User: The target is acyl-coenzyme A thioesterase 13 from flowering plants: MEKIKTQLEKHNDDDRKVASAIDGLPLRFYEHFVMAGLRVDLIEPGRIVCTLKVPARLLNNNNSLHGGASASLVDCIGSAAIATMGSTTTGVSLEISLSYLDAAYLDEEIEMESKVLRMGRSIAVVNVELRRKDNGKIIVEGRHTKHLAISSKL
The starting minibinder is: SEEEKRKALIAFGEHLPDAYLAYLAKHSGGEVSEDSGSIKITGSMRRPSDEEFIEFALEEMAKVDPELAEEIRKNPKEYMEEFEKIIEEN

Modelled complex:
């Protein structure tokens, strides 16, 4: 739990060449770009709640949270929720689905809740909901199916 | 100049969220559906390494600003180090 929280809240790290502790893959530059400023509010097995104050770097041309940034947050926080269950993903996604329901603007705090819906032997399904923190309005609802690493080897 | 370099890095940063989704969709090997309020991608979407992603993002940038993409390619390490500083200033 504390390792996952520390990894999610990292903003600048000389160990970017080390694989992500969440996914075990070396996409650390983009994870930092997306998640810098993120705060973990709650972490428990199968569920994570985070807050991010929408930064200027993640805005689209209409000055709202970029849809690609939302997708990236769904990916990263979904993987973190899987890791709280003690499982390691391969970093391979089998399905990514997002519904863009409303906008979020600069300096607004968004709440991001990730829940593991299903843990199979080789596949996990997570739901990630992005909400405006002030009123609970859903901005993005995302679902992600991820491939899990097989823990036993022969 | 430093001002031109900073403008280049801000423009590069603006492309990254689009490039991430485009990378996953292009390398999915399956179906992509997209409408005005949703996106769904199926297949086998491996996350890129930093090097793979930066190169893909520069290719996407080159479609709209090839001179800027080429400038970043000349000294990618130097530009990425400066980009890290810009991220922290947000």
């Amino acid at each position: 739990m504390e390792k996952i929280k520390t990894q999610l809240e990292k903003h600048n790290d000389d160990d970017r060449k080390v694989a992500s502790a969440i996914d075990g893959l070396p996409l650390r530059f983009y994870e930092h770009f997306v998640m810098a400023g993120l705060r973990v509010d709650l972490i428990e097995p199968g569920r994570i709640v985070c807050t991010l104050k929408v930064p200027a770097r993640l805005l689209n041309n209409n000055n709202s949270l970029h849809g690609g940034a939302s997708a990236s947050l769904v990916d990263c926080i979904g993987s973190a929720a899987i890791a709280t269950m003690g499982s390691t993903t391969t970093g391979v996604s089998l399905e990514i689905s997002l519904s863009y329901l409303d906008a979020a603007y600069l300096d607004e705090e968004i709440e991001m809740e990730s829940k593991v819906l299903r843990m199979g032997r080789s596949i996990a399904v997570v739901n990630v909901e992005l909400r405006r923190k002030d009123n609970g309005k859903i901005i993005v609802e995302g679902r992600h199916t991820k491939h899990l690493a097989i823990s036993s080897k022969l | 100049s430093e001002e031109e370099k900073r403008k280049a890095l801000i423009a590069f940063g603006e492309h990254l969220p689009d490039a991430y989704l485009a990378y996953l969709a292009k390398h999915s090997g399956g179906e992509v559906s997209e409408d005005s309020g949703s996106i769904k991608i199926t297949g086998s979407m491996r996350r890129p390494s930093d090097e793979e992603f930066i190169e893909f993002a520069l290719e996407e940038m080159a479609k709209v600003d090839p001179e800027l993409a080429e400038e970043i390619r000349k000294n990618p390490k130097e530009y990425m180090e400066e980009f890290e500083k810009i991220i922290e200033e947000n």
Where do they meet?

Advisor: A binder strand pairs with the target strand from S93 to Y100. Binder helices cover target F29, Y30 and F33, and a loop reaches acidic target residues E31 and D75. Every structure and binding effect here is a computational judgment of a modelled interface, not a measurement.

User: What happens with S38W, R46M, D50I and F83I?

Advisor: Binder S38 grazes the target strand, R46 rests on target V92, D50 hydrogen-bonds to the backbone of R28 and F29, and F83 covers F29 and F33. Predicted affinity decreases sharply, and no reliable pose emerges. Losing D50's hydrogen bonds may contribute, but no mutation is isolated.

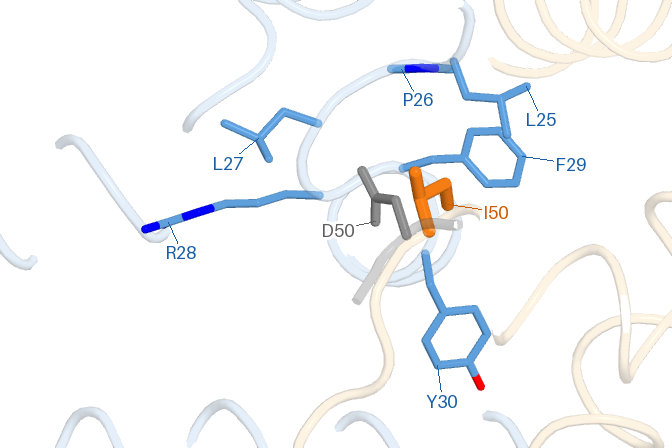
Binder D50I is shown with the old side chain gray, the new one orange and target L25 to Y30 blue. Here and below, any dashes link polar atoms that lie close in one sampled model; the text goes by what most predictions agree on, which may be fewer bonds.

User: What about G43L with R47E?

Advisor: Binder G43 pairs with target L94's backbone, while R47 bonds to G91's and forms salt bridges with D23, E31 and D75. This candidate is predicted to be very damaging and cannot be placed confidently. The acidic patch plausibly repels glutamate, though losing glycine could also matter.

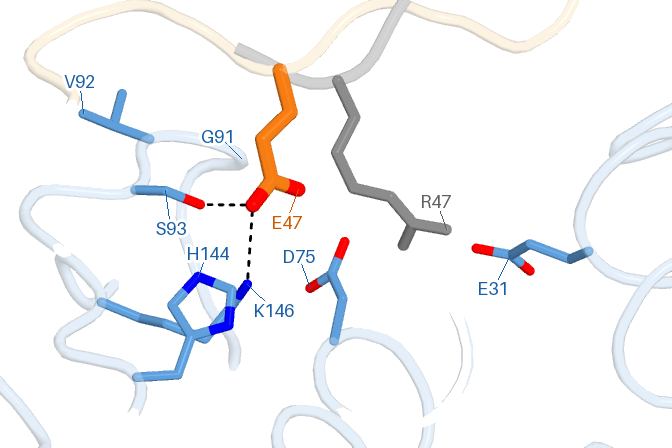
Binder R47E is shown with target E31, D75 and G91.

User: And S38L with D50W?

Advisor: Binder S38 skims target L98 to Y100, and D50 holds the backbone at R28 and F29. Predicted affinity decreases greatly, leaving no dependable pose. Tryptophan cannot accept hydrogen bonds as aspartate does, a likely but unproven cause.

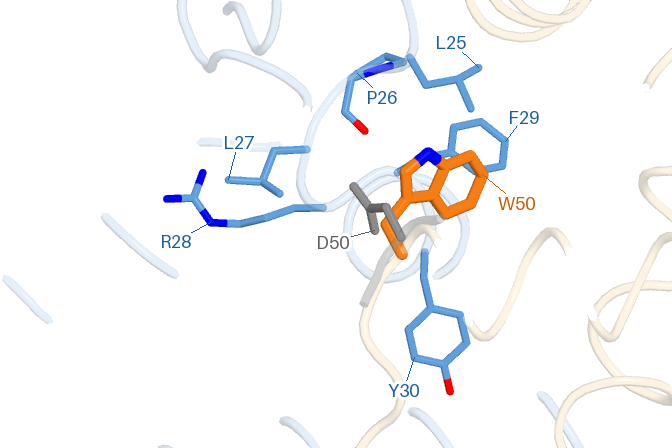
Binder D50W appears beside target R28, F29 and Y30.

User: How do L21I and M80F fare?

Advisor: In the binder's first helix, L21 touches target G68 and A71; in its fourth, M80 touches F29. Predicted affinity increases, and this candidate becomes the parent sequence. I21 keeps the same partners, while F80 reaches target I22 and L25 as well as F29. Binder D50 also gains a bond to target Y30's backbone. The ring probably fills this hydrophobic patch better, although the mutations are not separated.

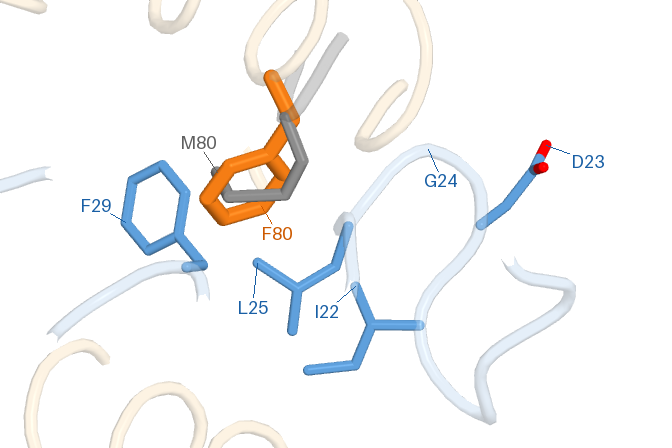
Binder M80F is shown with target I22, L25 and F29.

User: What do D18S and E84L do?

Advisor: Binder D18 leans on and hydrogen-bonds to target H66; E84 forms a salt bridge with R16 and touches P26. The pair is predicted to be tolerated, without gain, so the parent sequence stays. S18 keeps the hydrogen bond and L84 the P26 contact, suggesting that the salt bridge is dispensable.

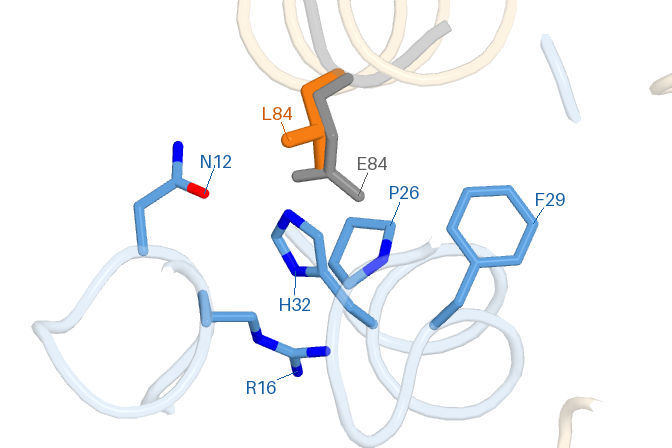
Binder E84L appears with target R16 and P26.

User: And R46E with P76F?

Advisor: Binder loop residue R46 lies against target V92, and P76, in the fourth helix, brushes I22 and D23. Predicted affinity decreases. E46 still touches V92, and F76 meets target I22 while binder F80 loses it. The rings may compete, or the charge reversal may be unfavorable.

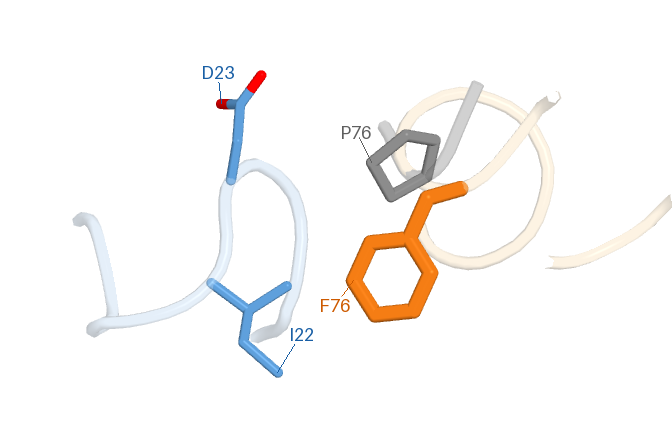
Binder P76F is shown beside target I22 and D23.

User: What about Y20W, D50M, I54F and F80D?

Advisor: Binder Y20 touches target Y30 and S72 and hydrogen-bonds to D75. D50 holds the target backbone from R28 to Y30, while I54 and F80 cover I22, L25 and F29. The set is predicted to be severely damaging, with no trustworthy pose. Burying a charge and removing hydrogen bonds are both plausible causes.

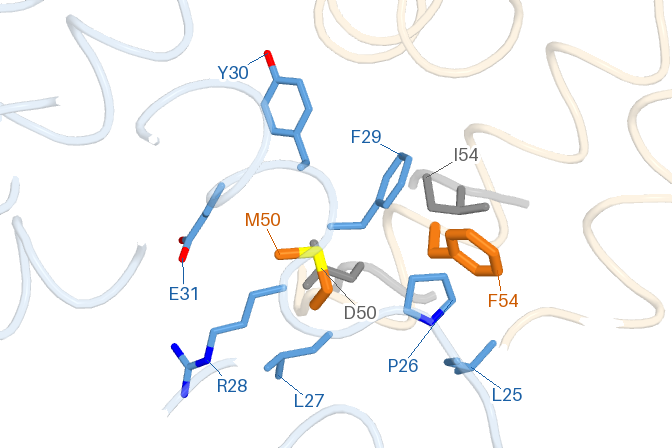
Binder D50M and I54F appear with target L25 to E31.

User: How about S44E, R47K, P76F and F80L?

Advisor: Binder S44 and P76 make only glancing contact, R47 bridges to target E31 and D75, and F80 covers I22, L25 and F29. Predicted affinity is essentially unchanged, and the parent sequence stays. K47 loses those salt bridges but keeps the backbone bond to target G91. F76 now covers target I22 and L25, and L80 spans G24 to P26 and F29, so the new ring may compensate for the smaller leucine.

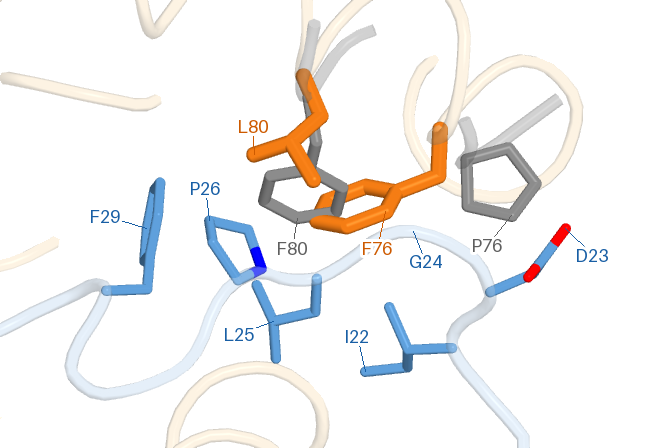
Binder F80L and P76F are shown with target I22, L25 and F29.

User: What happens with I41V and R47P?

Advisor: Binder I41 pairs with target I96's backbone, and R47 with G91's, alongside its salt bridges. Predicted affinity decreases steeply. V41 stays paired, but P47 hardly reaches G91, and binder M45 loses its packing on target L94 to I96. Proline has neither a charge nor a backbone NH, so it probably unsettles the loop.

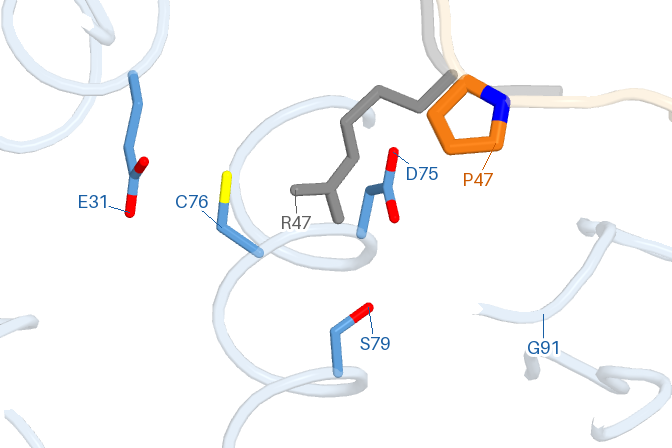
Binder R47P appears with target E31, D75 and G91.

User: And E14A with L16M?

Advisor: In the binder's first helix, E14 grazes target L59, N61 and H66, and L16 touches F33. The mutations are predicted to be tolerated but are not carried forward. M16 adds target F29 and Y30, A14 stays peripheral, and binder R47 loses its bridge to target E31. The extra packing brings no evident net benefit.

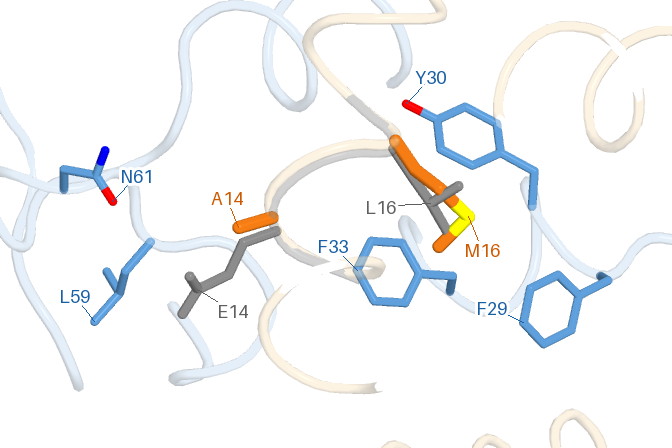
Binder L16M and E14A are shown with target F29, Y30, F33 and N61.

User: What do G37K and I39L do?

Advisor: Binder G37, just before the pairing strand, bonds to target Y100's backbone; I39 pairs with L98 and rests against L98 and Y100. This candidate is predicted to be advantageous and becomes the parent sequence. The backbone bonds persist, and L39 packs only against Y100. These contacts do not explain the gain.

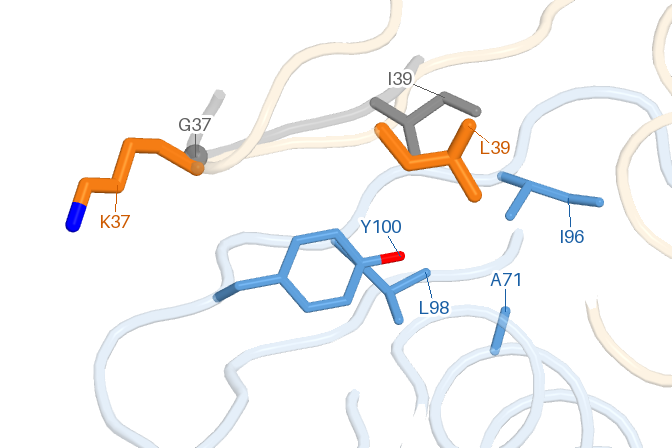
Binder I39L and G37K appear beside target L98 and Y100.

User: How do Y20L and I41L fare?

Advisor: Binder Y20 touches target Y30 and hydrogen-bonds to D75, while I41 pairs with I96. Predicted affinity decreases greatly. L41 stays paired, and L20 contacts target Y30, G68 and A69 but cannot bond to D75. The missing tyrosine hydroxyl is a likely cause, though I41L may contribute.

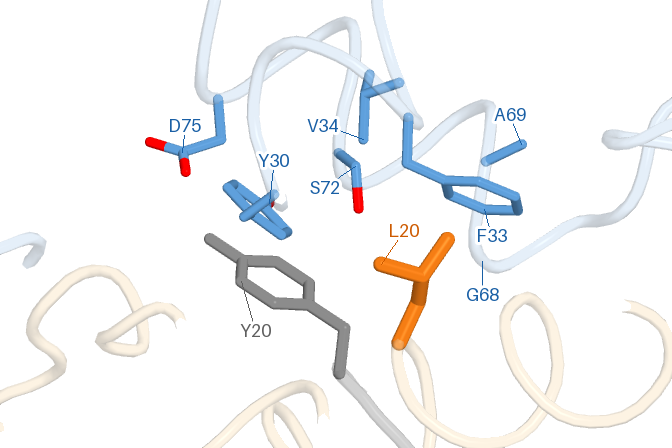
Binder Y20L is shown with target Y30, G68, A69 and D75.

User: What about G43M with K77R?

Advisor: Binder G43 pairs with target L94, and K77, in the fourth helix, sits against D23 and G24. The combination is predicted to be strongly damaging. R77 gains a salt bridge to D23 and M43 contacts target S93, L94 and I96, yet binder M45 loses packing on S93 and L94. A bulky residue at 43 may crowd the loop, which would also fit G43L.

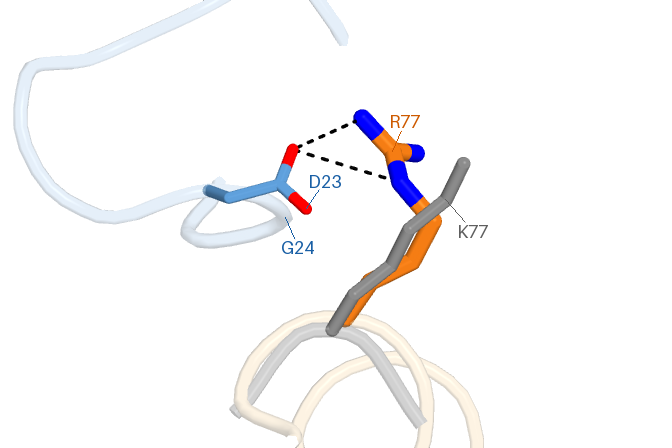
Binder K77R appears beside target D23 and G24.

User: And D35N, K40R, F53I and E88D?

Advisor: Binder D35 has no steady partner, K40 forms a salt bridge with target E95, F53 touches Y30, and E88 brushes R16 and H32. Predicted affinity increases, making this the parent sequence. R40 and I53 keep those partners, N35 grazes target Y100, and D88 hydrogen-bonds to H32. Binder L16, Y20 and L39 also gain packing. These additions may help, but no single mutation can be credited.

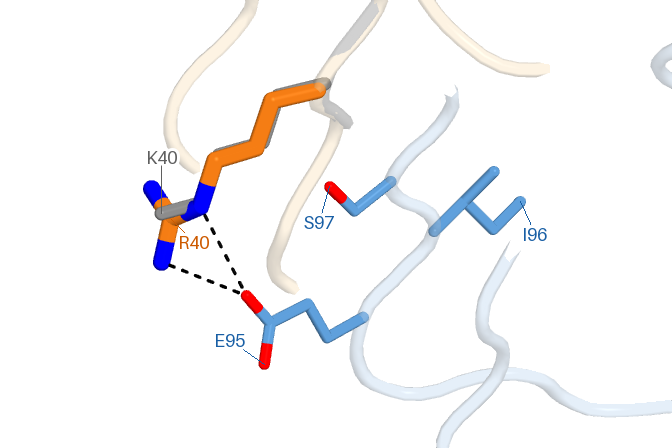
Binder K40R is shown with target E95, I96 and S97.

User: What happens with Y20S and D50V?

Advisor: Binder Y20 lies against target Y30, A71 and S72 and bonds to D75; D50 holds the backbone from R28 to Y30. Predicted affinity decreases drastically, and the pose becomes uncertain. Serine is probably too short to replace tyrosine, and valine's side chain cannot hydrogen-bond.

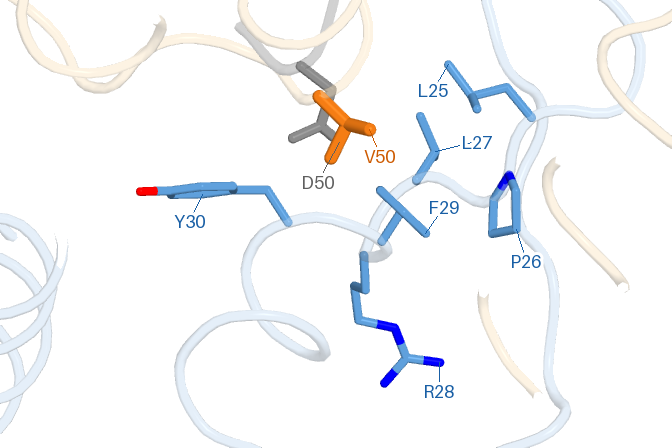
Binder D50V appears with target R28, F29 and Y30.

User: Which design comes out best, and what does this target want?

Advisor: The best carries L21I, D35N, G37K, I39L, K40R, F53I, M80F and E88D, with a confidently modelled interface and far higher predicted affinity than the start: SEEEKRKALIAFGEHLPDAYIAYLAKHSGGEVSENSKSLRITGSMRRPSDEEIIEFALEEMAKVDPELAEEIRKNPKEYFEEFEKIIDEN

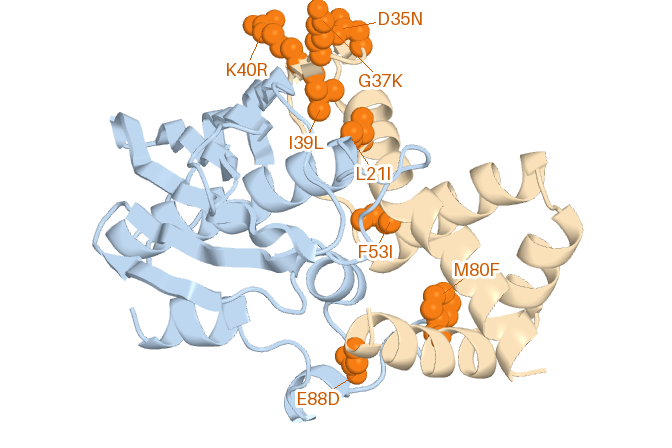
The final complex shows the target in pale blue, the binder in pale orange and mutated side chains as orange spheres.

The predictions favor backbone pairing from binder positions 37 to 45 along target S93 to Y100, with a positive side chain at 40 facing target E95. They also favor hydrophobic cover of target I22, L25, F29, Y30 and F33, supplied by binder L16, I53, I54, F80 and F83.

The preferred polar anchors are binder Y20, reaching target D75, and D50, which appears to cap the target helix beginning at F29. Position 47 suits arginine, or perhaps lysine, with its backbone bonded to target G91.

The predictions argue against bulk at 43, glutamate or proline at 47, hydrophobic residues at 50, aspartate at 80 and replacing Y20, although each warning comes from mutations made in combination.